# Shaping a nanobody against a Fromanvirus minor tail protein

The target was the Fromanvirus minor tail protein, possibly just one domain of it: MNIVNGPIKSAIGLEPGDFWVKMNFVREITEVTYLPVTQEVRISSNYITAHGKSSDVHVISAYEQVKTLLLPEGDV

The starting nanobody, numbered sequentially rather than by an antibody scheme, was: EVQLVESGGGVVQPGGSLRLSCAASGFTFSSYDMSWVRQAPGKGPEWVSSIDERGRNTLYADSVKGRFTISRDNSKNTLYLQMNSLRPEDTALYYCARDSGYYDSSSGFLLVSHSSQGTLVTVSS

Predicted structure:
Amino acid sequence: MNIVNGPIKSAIGLEPGDFWVKMNFVREITEVTYLPVTQEVRISSNYITAHGKSSDVHVISAYEQVKTLLLPEGDV
Amino acid sequence: EVQLVESGGGVVQPGGSLRLSCAASGFTFSSYDMSWVRQAPGKGPEWVSSIDERGRNTLYADSVKGRFTISRDNSKNTLYLQMNSLRPEDTALYYCARDSGYYDSSSGFLLVSHSSQGTLVTVSS
Repeated sequence: MNIVNGPIKSAIGLEPGDFWVKMNFVREITEVTYLPVTQEVRISSNYITAHGKSSDVHVISAYEQVKTLLLPEGDV
Repeated sequence: EVQLVESGGGVVQPGGSLRLSCAASGFTFSSYDMSWVRQAPGKGPEWVSSIDERGRNTLYADSVKGRFTISRDNSKNTLYLQMNSLRPEDTALYYCARDSGYYDSSSGFLLVSHSSQGTLVTVSS
């Protein structure tokens, strides 16, 4: 797997299909929902473990600067 | 200079408890996800648990879920691991790691950007 660094985005600018690293795992984002009351985003993503594919949700500040990742062209 | 200093390890009987600490300095602790990693004798490193920068979200390896609790105190630049119901297979050198944002395909984990000596946990019957 040849993963390279992508652009840094504010969390609110993340999109489904983006990849990011969160808590030790490379994750594919599946949904981003803005939470205006707290100015946060709720990010759903998938990741792979030794036991298979998992998914979870993270809530971070809309202004958080997130390092994204890019997958090789052949995986799209 | 980035420094991570682990403490709180020791020798306990099966079923016992320990609380590990990781004192951080030389970087903005509250801006980084943190992890605990352990390495048993003769084995490769094993990811144990991670916590996000605000302490809102946590993840655990299946082998420790329900027994270990990761936490952090950003005002003290300190990461914690509460280990309960310890088993002999939990015997390892435990160390904390700042998430580097770098993926390591050989381990399936992000590489530790900095590590120190760690703290030894021995669980023996």

All structures and outcomes here were predicted, not measured, and real binding may differ.

## The binding loops and their flanks

The first mutant combined Ile51Phe and Leu110Trp. The starting nanobody, our initial baseline, had no reliable docked position, so neither residue had assignable contacts. Predicted affinity declined. The mutant also failed to settle on the target, leaving the cause unclear.

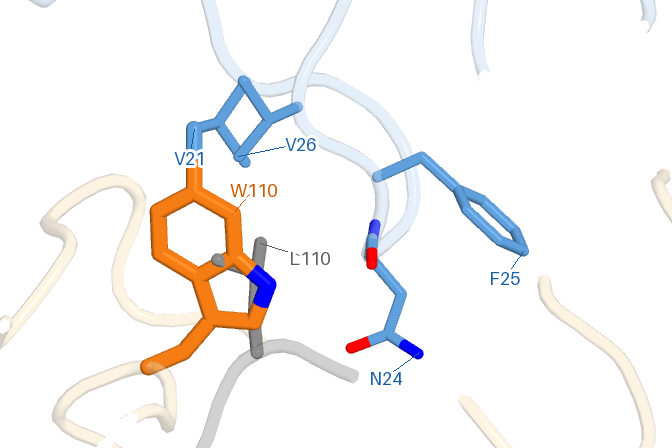
Leu110Trp, with the old side chain in gray, the new one in orange, and target Val21, Asn24, Phe25 and Val26 in blue. These views use one predicted model apiece and draw its polar contacts as dashes; some don't hold up in repeat predictions, and the text doesn't count them.

Asp33Tyr replaced another residue with no defined partners. It rendered the binder less potent in the prediction, again without a trustworthy structure to explain why.

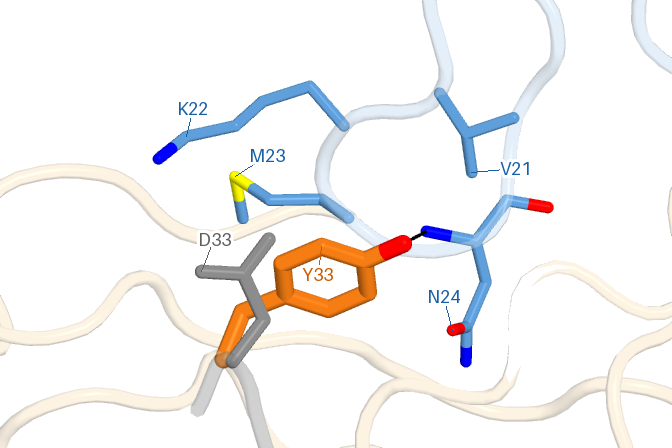
Asp33Tyr beside target Val21, Lys22, Met23 and Asn24.

Asn57Phe and Tyr102Gly came next, on the same unplaced baseline. The pair seemed to leave predicted affinity higher and became the new baseline. Phe57 lay against target Met23, His58 and Ile60, while Gly102 made no consistent contact. The ring may have supplied a hydrophobic anchor, though removing the bulky tyrosine could also have helped.

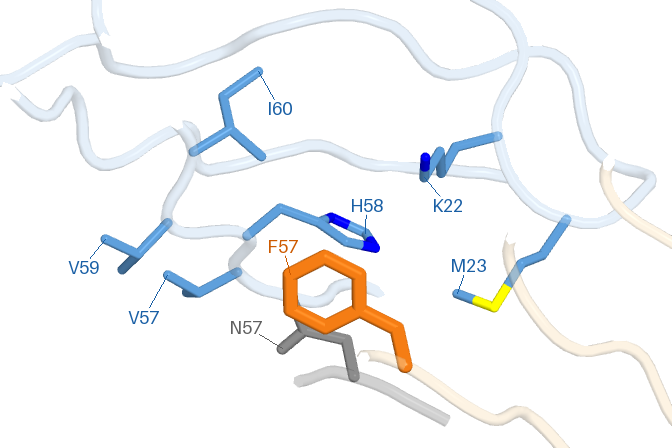
Asn57Phe with target Lys22, Met23, His58 and Ile60.

Thr58Ile and Tyr103Phe changed a threonine that grazed target Met23 and a tyrosine resting on target Ile3 and Val26. For this mutant, computed binding strength shrank sharply. No dependable complex emerged, and neither change could be blamed alone.

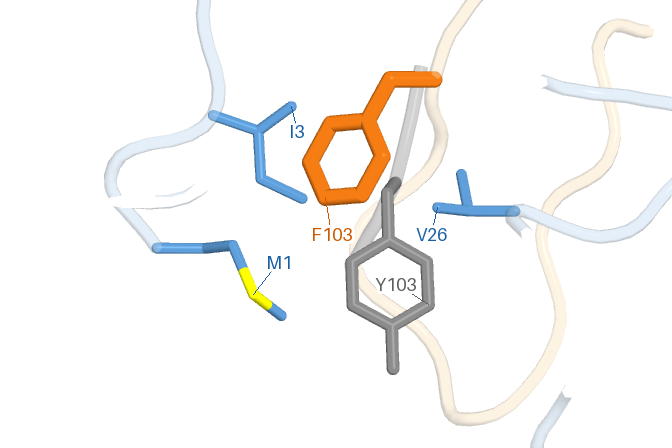
Tyr103Phe with target Met1, Ile3 and Val26.

## Around target Lys22, Met23 and the N-terminus

Asp52Glu was paired with Leu59Val. Asp52 had touched target Lys22 and Met23, forming a salt bridge with the lysine, while Leu59 met target Met23, Phe25 and Tyr47. The model's guess was that the pair weakened binding. The docking became uncertain, perhaps because a longer acid or a shorter hydrophobic side chain fitted poorly.

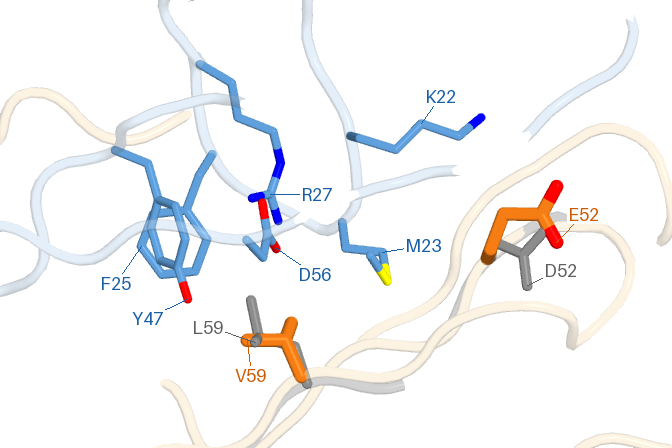
Leu59Val and Asp52Glu with target Lys22, Met23, Phe25 and Tyr47.

Gly101Met and Ser105Ile altered two light contacts: the glycine's with target Val21 and Lys67, and the serine's with target Met1. When they were modeled, the complex was essentially unaffected, and the baseline stayed. Met101 found no lasting partner, and Ile105 leaned on target Met1, apparently for little net gain.

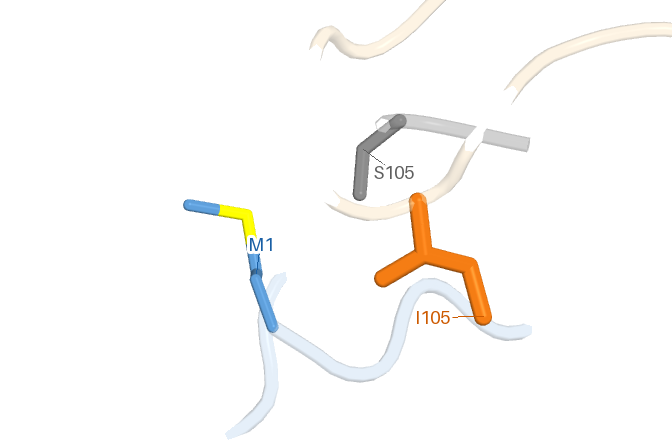
Ser105Ile beside target Met1.

Ser50Ile enlarged a small residue sitting against target Met23. The affinity forecast was a steep decline from the baseline. The nanobody no longer docked reliably, suggesting little room for a branched side chain there.

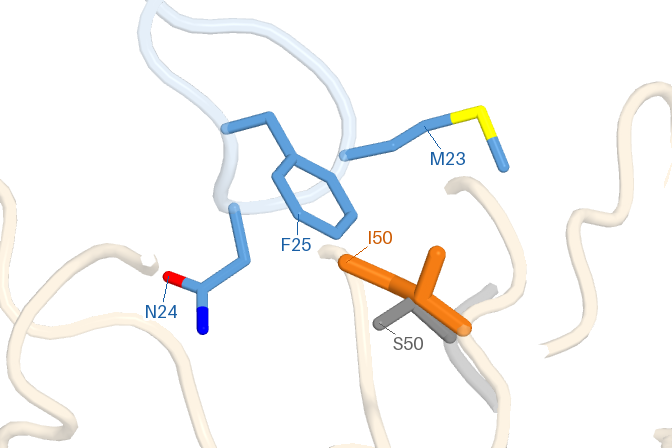
Ser50Ile with target Met23, Asn24 and Phe25.

Asp99Trp came with a second try of Tyr103Phe. Asp99 had hydrogen-bonded to the backbone of target Asn24, and Tyr103 still lay on target Ile3 and Val26. The pair rendered the binder far more potent in the prediction, and both changes were carried forward.

Trp99 packed against target Val21 and Lys67, and Phe103 against target Ile3, Val4 and Leu69. Elsewhere, binder Ser35 gained a hydrogen bond to target Asn24, and binder Phe57 reached target Lys22. Binder Asp33 lost its salt bridge to that lysine, and binder Trp47 its contact with that asparagine. Burying more nonpolar surface plausibly outweighed these losses.

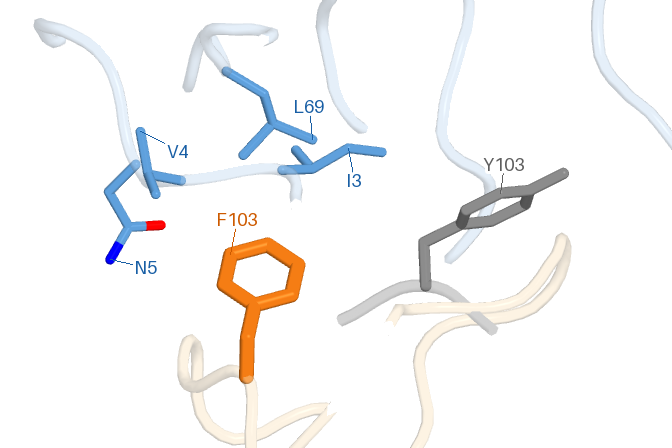
Tyr103Phe with target Ile3, Val4, Asn5 and Leu69, the old binder overlaid on the new pose.

## Charged contacts and the long loop

Glu53Lys was combined with Phe109Leu. Glu53 had formed a salt bridge with target Lys22 while sitting near the like-charged target Glu64, and Phe109 had covered target Ile48 and Thr49. The changes appeared to leave predicted affinity much lower.

Lys53 paired with target Glu64, and Leu109 shifted to target Met1 and Val26, making a backbone hydrogen bond with the valine. However, binder Arg56 lost its own bridge to Glu64, and binder Phe57 lost touch with Lys22. The charge reversal may have disrupted a shared network, although the leucine could also have contributed.

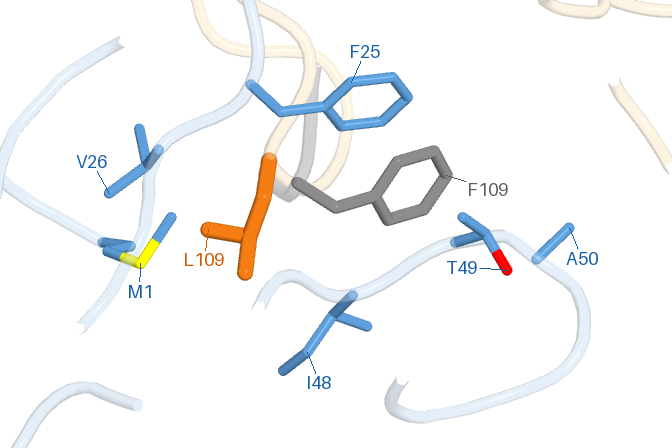
Phe109Leu with target Met1, Val26, Ile48 and Thr49.

Leu110Lys put a charge where leucine had nestled against target Asn24 and Phe25. For this mutant, expected binding strength fell. Lys110 held no stable contact, and binder Phe103 slipped off target Val4 and Leu69. The leucine's nonpolar fit probably helped position the whole loop.

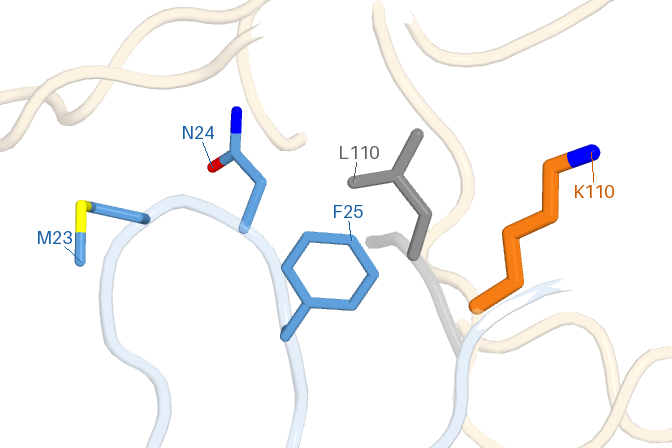
Leu110Lys with target Met23, Asn24 and Phe25.

Phe103Tyr restored a hydroxyl to the ring touching target Ile3, Val4 and Leu69. The computed verdict was that it weakened binding. Tyr103 sat instead on target Met1, Ile3 and Val26, suggesting that the hydroxyl was unwelcome in the greasy patch by Val4 and Leu69. This single reversal also showed that Phe103 mattered in its own right when Trp99 was present.

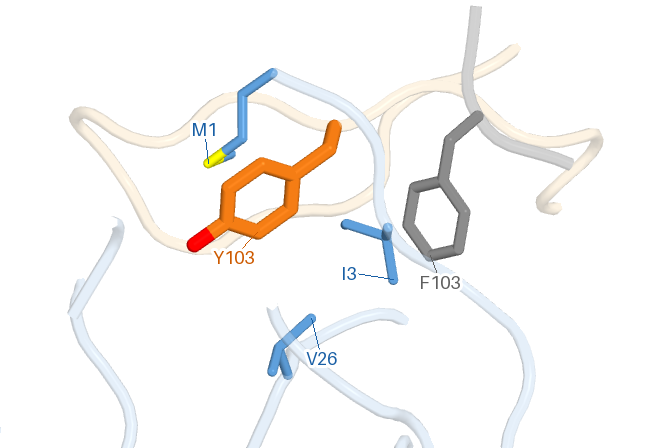
Phe103Tyr with target Met1, Ile3 and Val26, the old binder overlaid on the new pose.

Arg56Lys accompanied Phe109Asn. Arg56 had bridged to target Glu64, near the positive target Lys22, while Phe109 rested on target Ile48 and Thr49. When the pair was modeled, the complex was greatly destabilized. Lys56 traded the salt bridge for a hydrogen bond to the backbone of target Val59, and Asn109 had no regular partner. Either loss could have been costly.

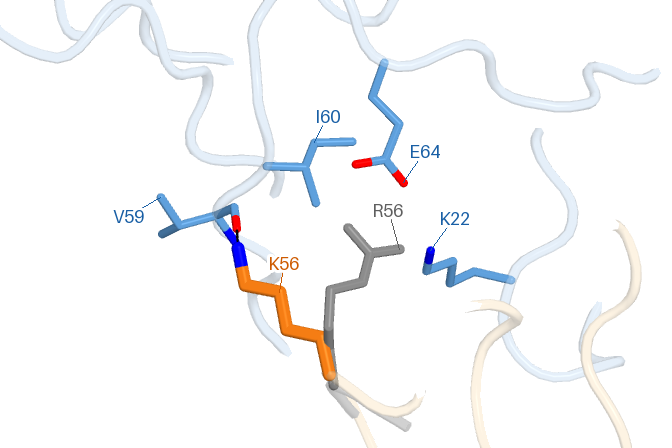
Arg56Lys with target Lys22, Val59, Ile60 and Glu64.

## The hydrophobic patches at target Met23 and Leu69

Phe57Tyr and Phe103Tyr added hydroxyls to two rings. The first had touched target Lys22, Met23, His58 and Ile60, and the second target Ile3, Val4 and Leu69. Predicted affinity showed a large decline from the baseline.

Tyr57 hydrogen-bonded to the backbone of target Val59 but left Lys22 and Ile60, while Tyr103 lay on target Ile3 and Val26. Binder Arg54 and Arg56 both lost salt bridges to target Glu64. The new hydrogen bond, and some added packing by binder Asp52 and Trp99, apparently could not compensate.

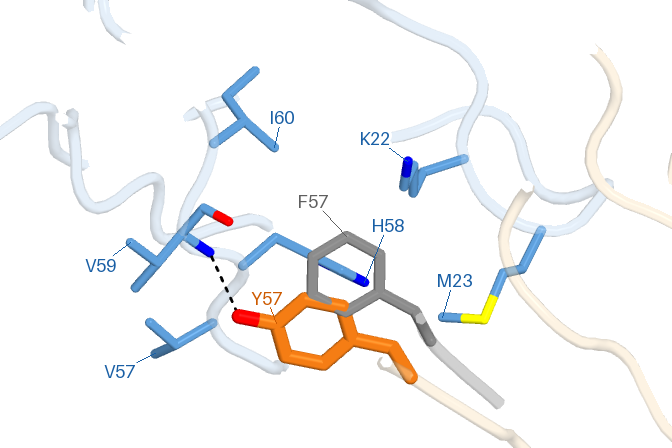
Phe57Tyr with target Lys22, Met23, His58, Val59 and Ile60.

Gly101Leu and Leu110Tyr both added bulk. In this baseline, the backbone of Gly101 hydrogen-bonded to target Asn5, and Leu110 met target Asn24 and Phe25. The changes rendered the modeled binder far less potent. Leu101 reached target Val21 and Leu69, but Tyr110 made no persistent contact, and binder Phe103 lost target Val4 and Leu69. Leu101 may have crowded that ring, though replacing Leu110 alone had earlier produced the same slip.

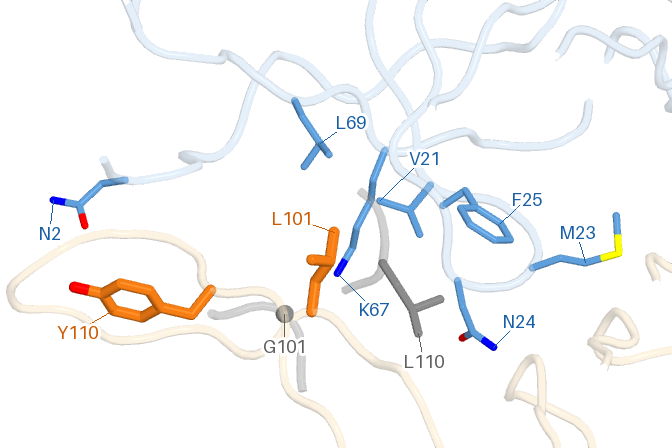
Gly101Leu and Leu110Tyr with target Val21, Asn24, Phe25 and Leu69.

Asp33Thr was tried with Phe103Thr. Asp33 had pressed against target Met23 and hydrogen-bonded to its backbone, while Phe103 occupied the patch of target Ile3, Val4 and Leu69. The pair seemed to leave computed affinity far lower. No reliable complex remained to inspect, but threonine may have been a poor substitute for the acid, the ring or both.

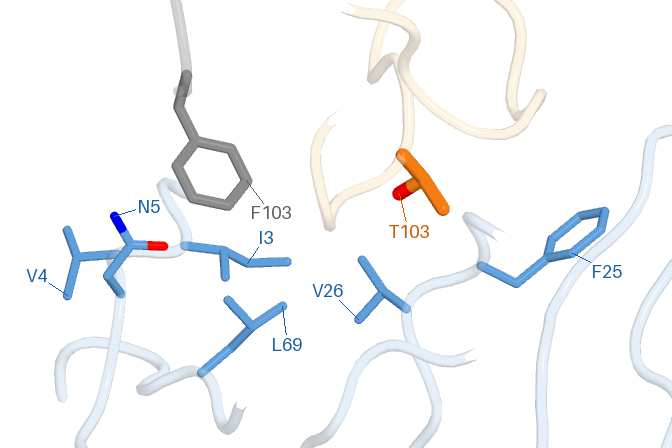
Phe103Thr with target Ile3, Val4, Asn5 and Leu69, the mutant overlaid on the earlier design's pose.

Phe103Leu swapped the ring on that same patch for a smaller aliphatic side chain. For this mutant, predicted binding strength grew, and the change was kept. Leu103 retained target Ile3, Val4 and Leu69 and added target Asn5. It likely fitted more snugly than a flat ring while staying nonpolar, unlike tyrosine or threonine.

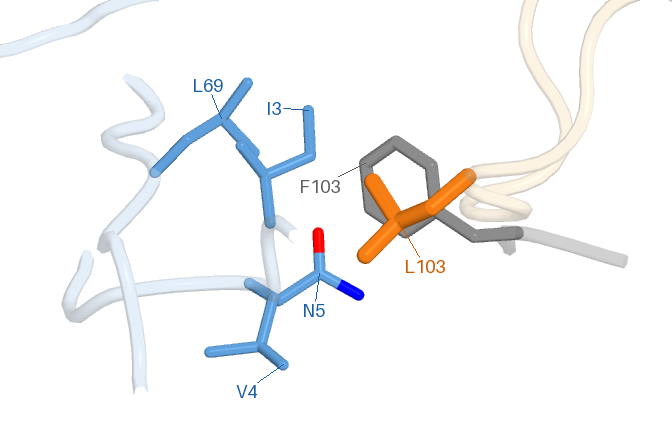
Phe103Leu with target Ile3, Val4, Asn5 and Leu69.

## The whole interface

The best design carried Asn57Phe, Asp99Trp, Tyr102Gly and Tyr103Leu, and was predicted to bind far better than the start: EVQLVESGGGVVQPGGSLRLSCAASGFTFSSYDMSWVRQAPGKGPEWVSSIDERGRFTLYADSVKGRFTISRDNSKNTLYLQMNSLRPEDTALYYCARWSGGLDSSSGFLLVSHSSQGTLVTVSS

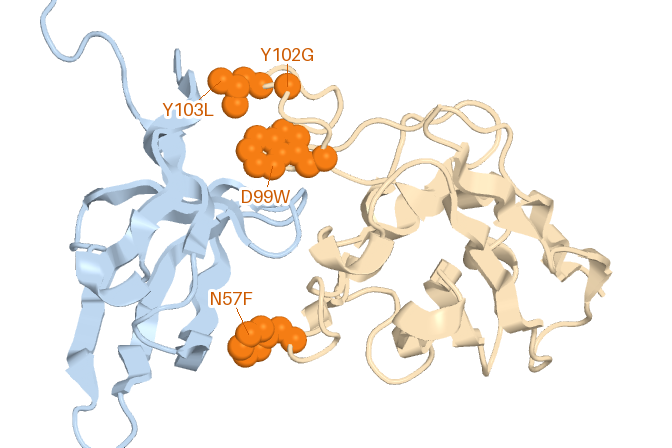
The final complex, with the target pale blue, the binder pale orange and side chains differing from the start as orange spheres.

The predictions favored well-fitted hydrophobic side chains on the binder: Phe57 on target Met23, His58 and Ile60, Leu103 on target Ile3, Val4 and Leu69, and Leu110 on target Asn24 and Phe25. Binder Leu59, Trp99 and Phe109 extended this packing. Among these positions, only 103 and 110 were tested by single changes in a docked design.

They also favored keeping the surrounding polar contacts. Binder Asp33 and Ser50 hydrogen-bonded to the backbone of target Met23, and the backbones of binder Phe109 and Leu111 paired with target Val26 and Asn24. Binder acids at 52 and 53 met target Lys22, while arginines at 54 and 56 met target Glu64.

The predictions argued against bulk at binder position 50, a hydroxyl at 103 and lysine at 110. Less certainly, since those changes came in pairs, they also discouraged disturbing the salt bridges or replacing binder Phe57 and Phe109.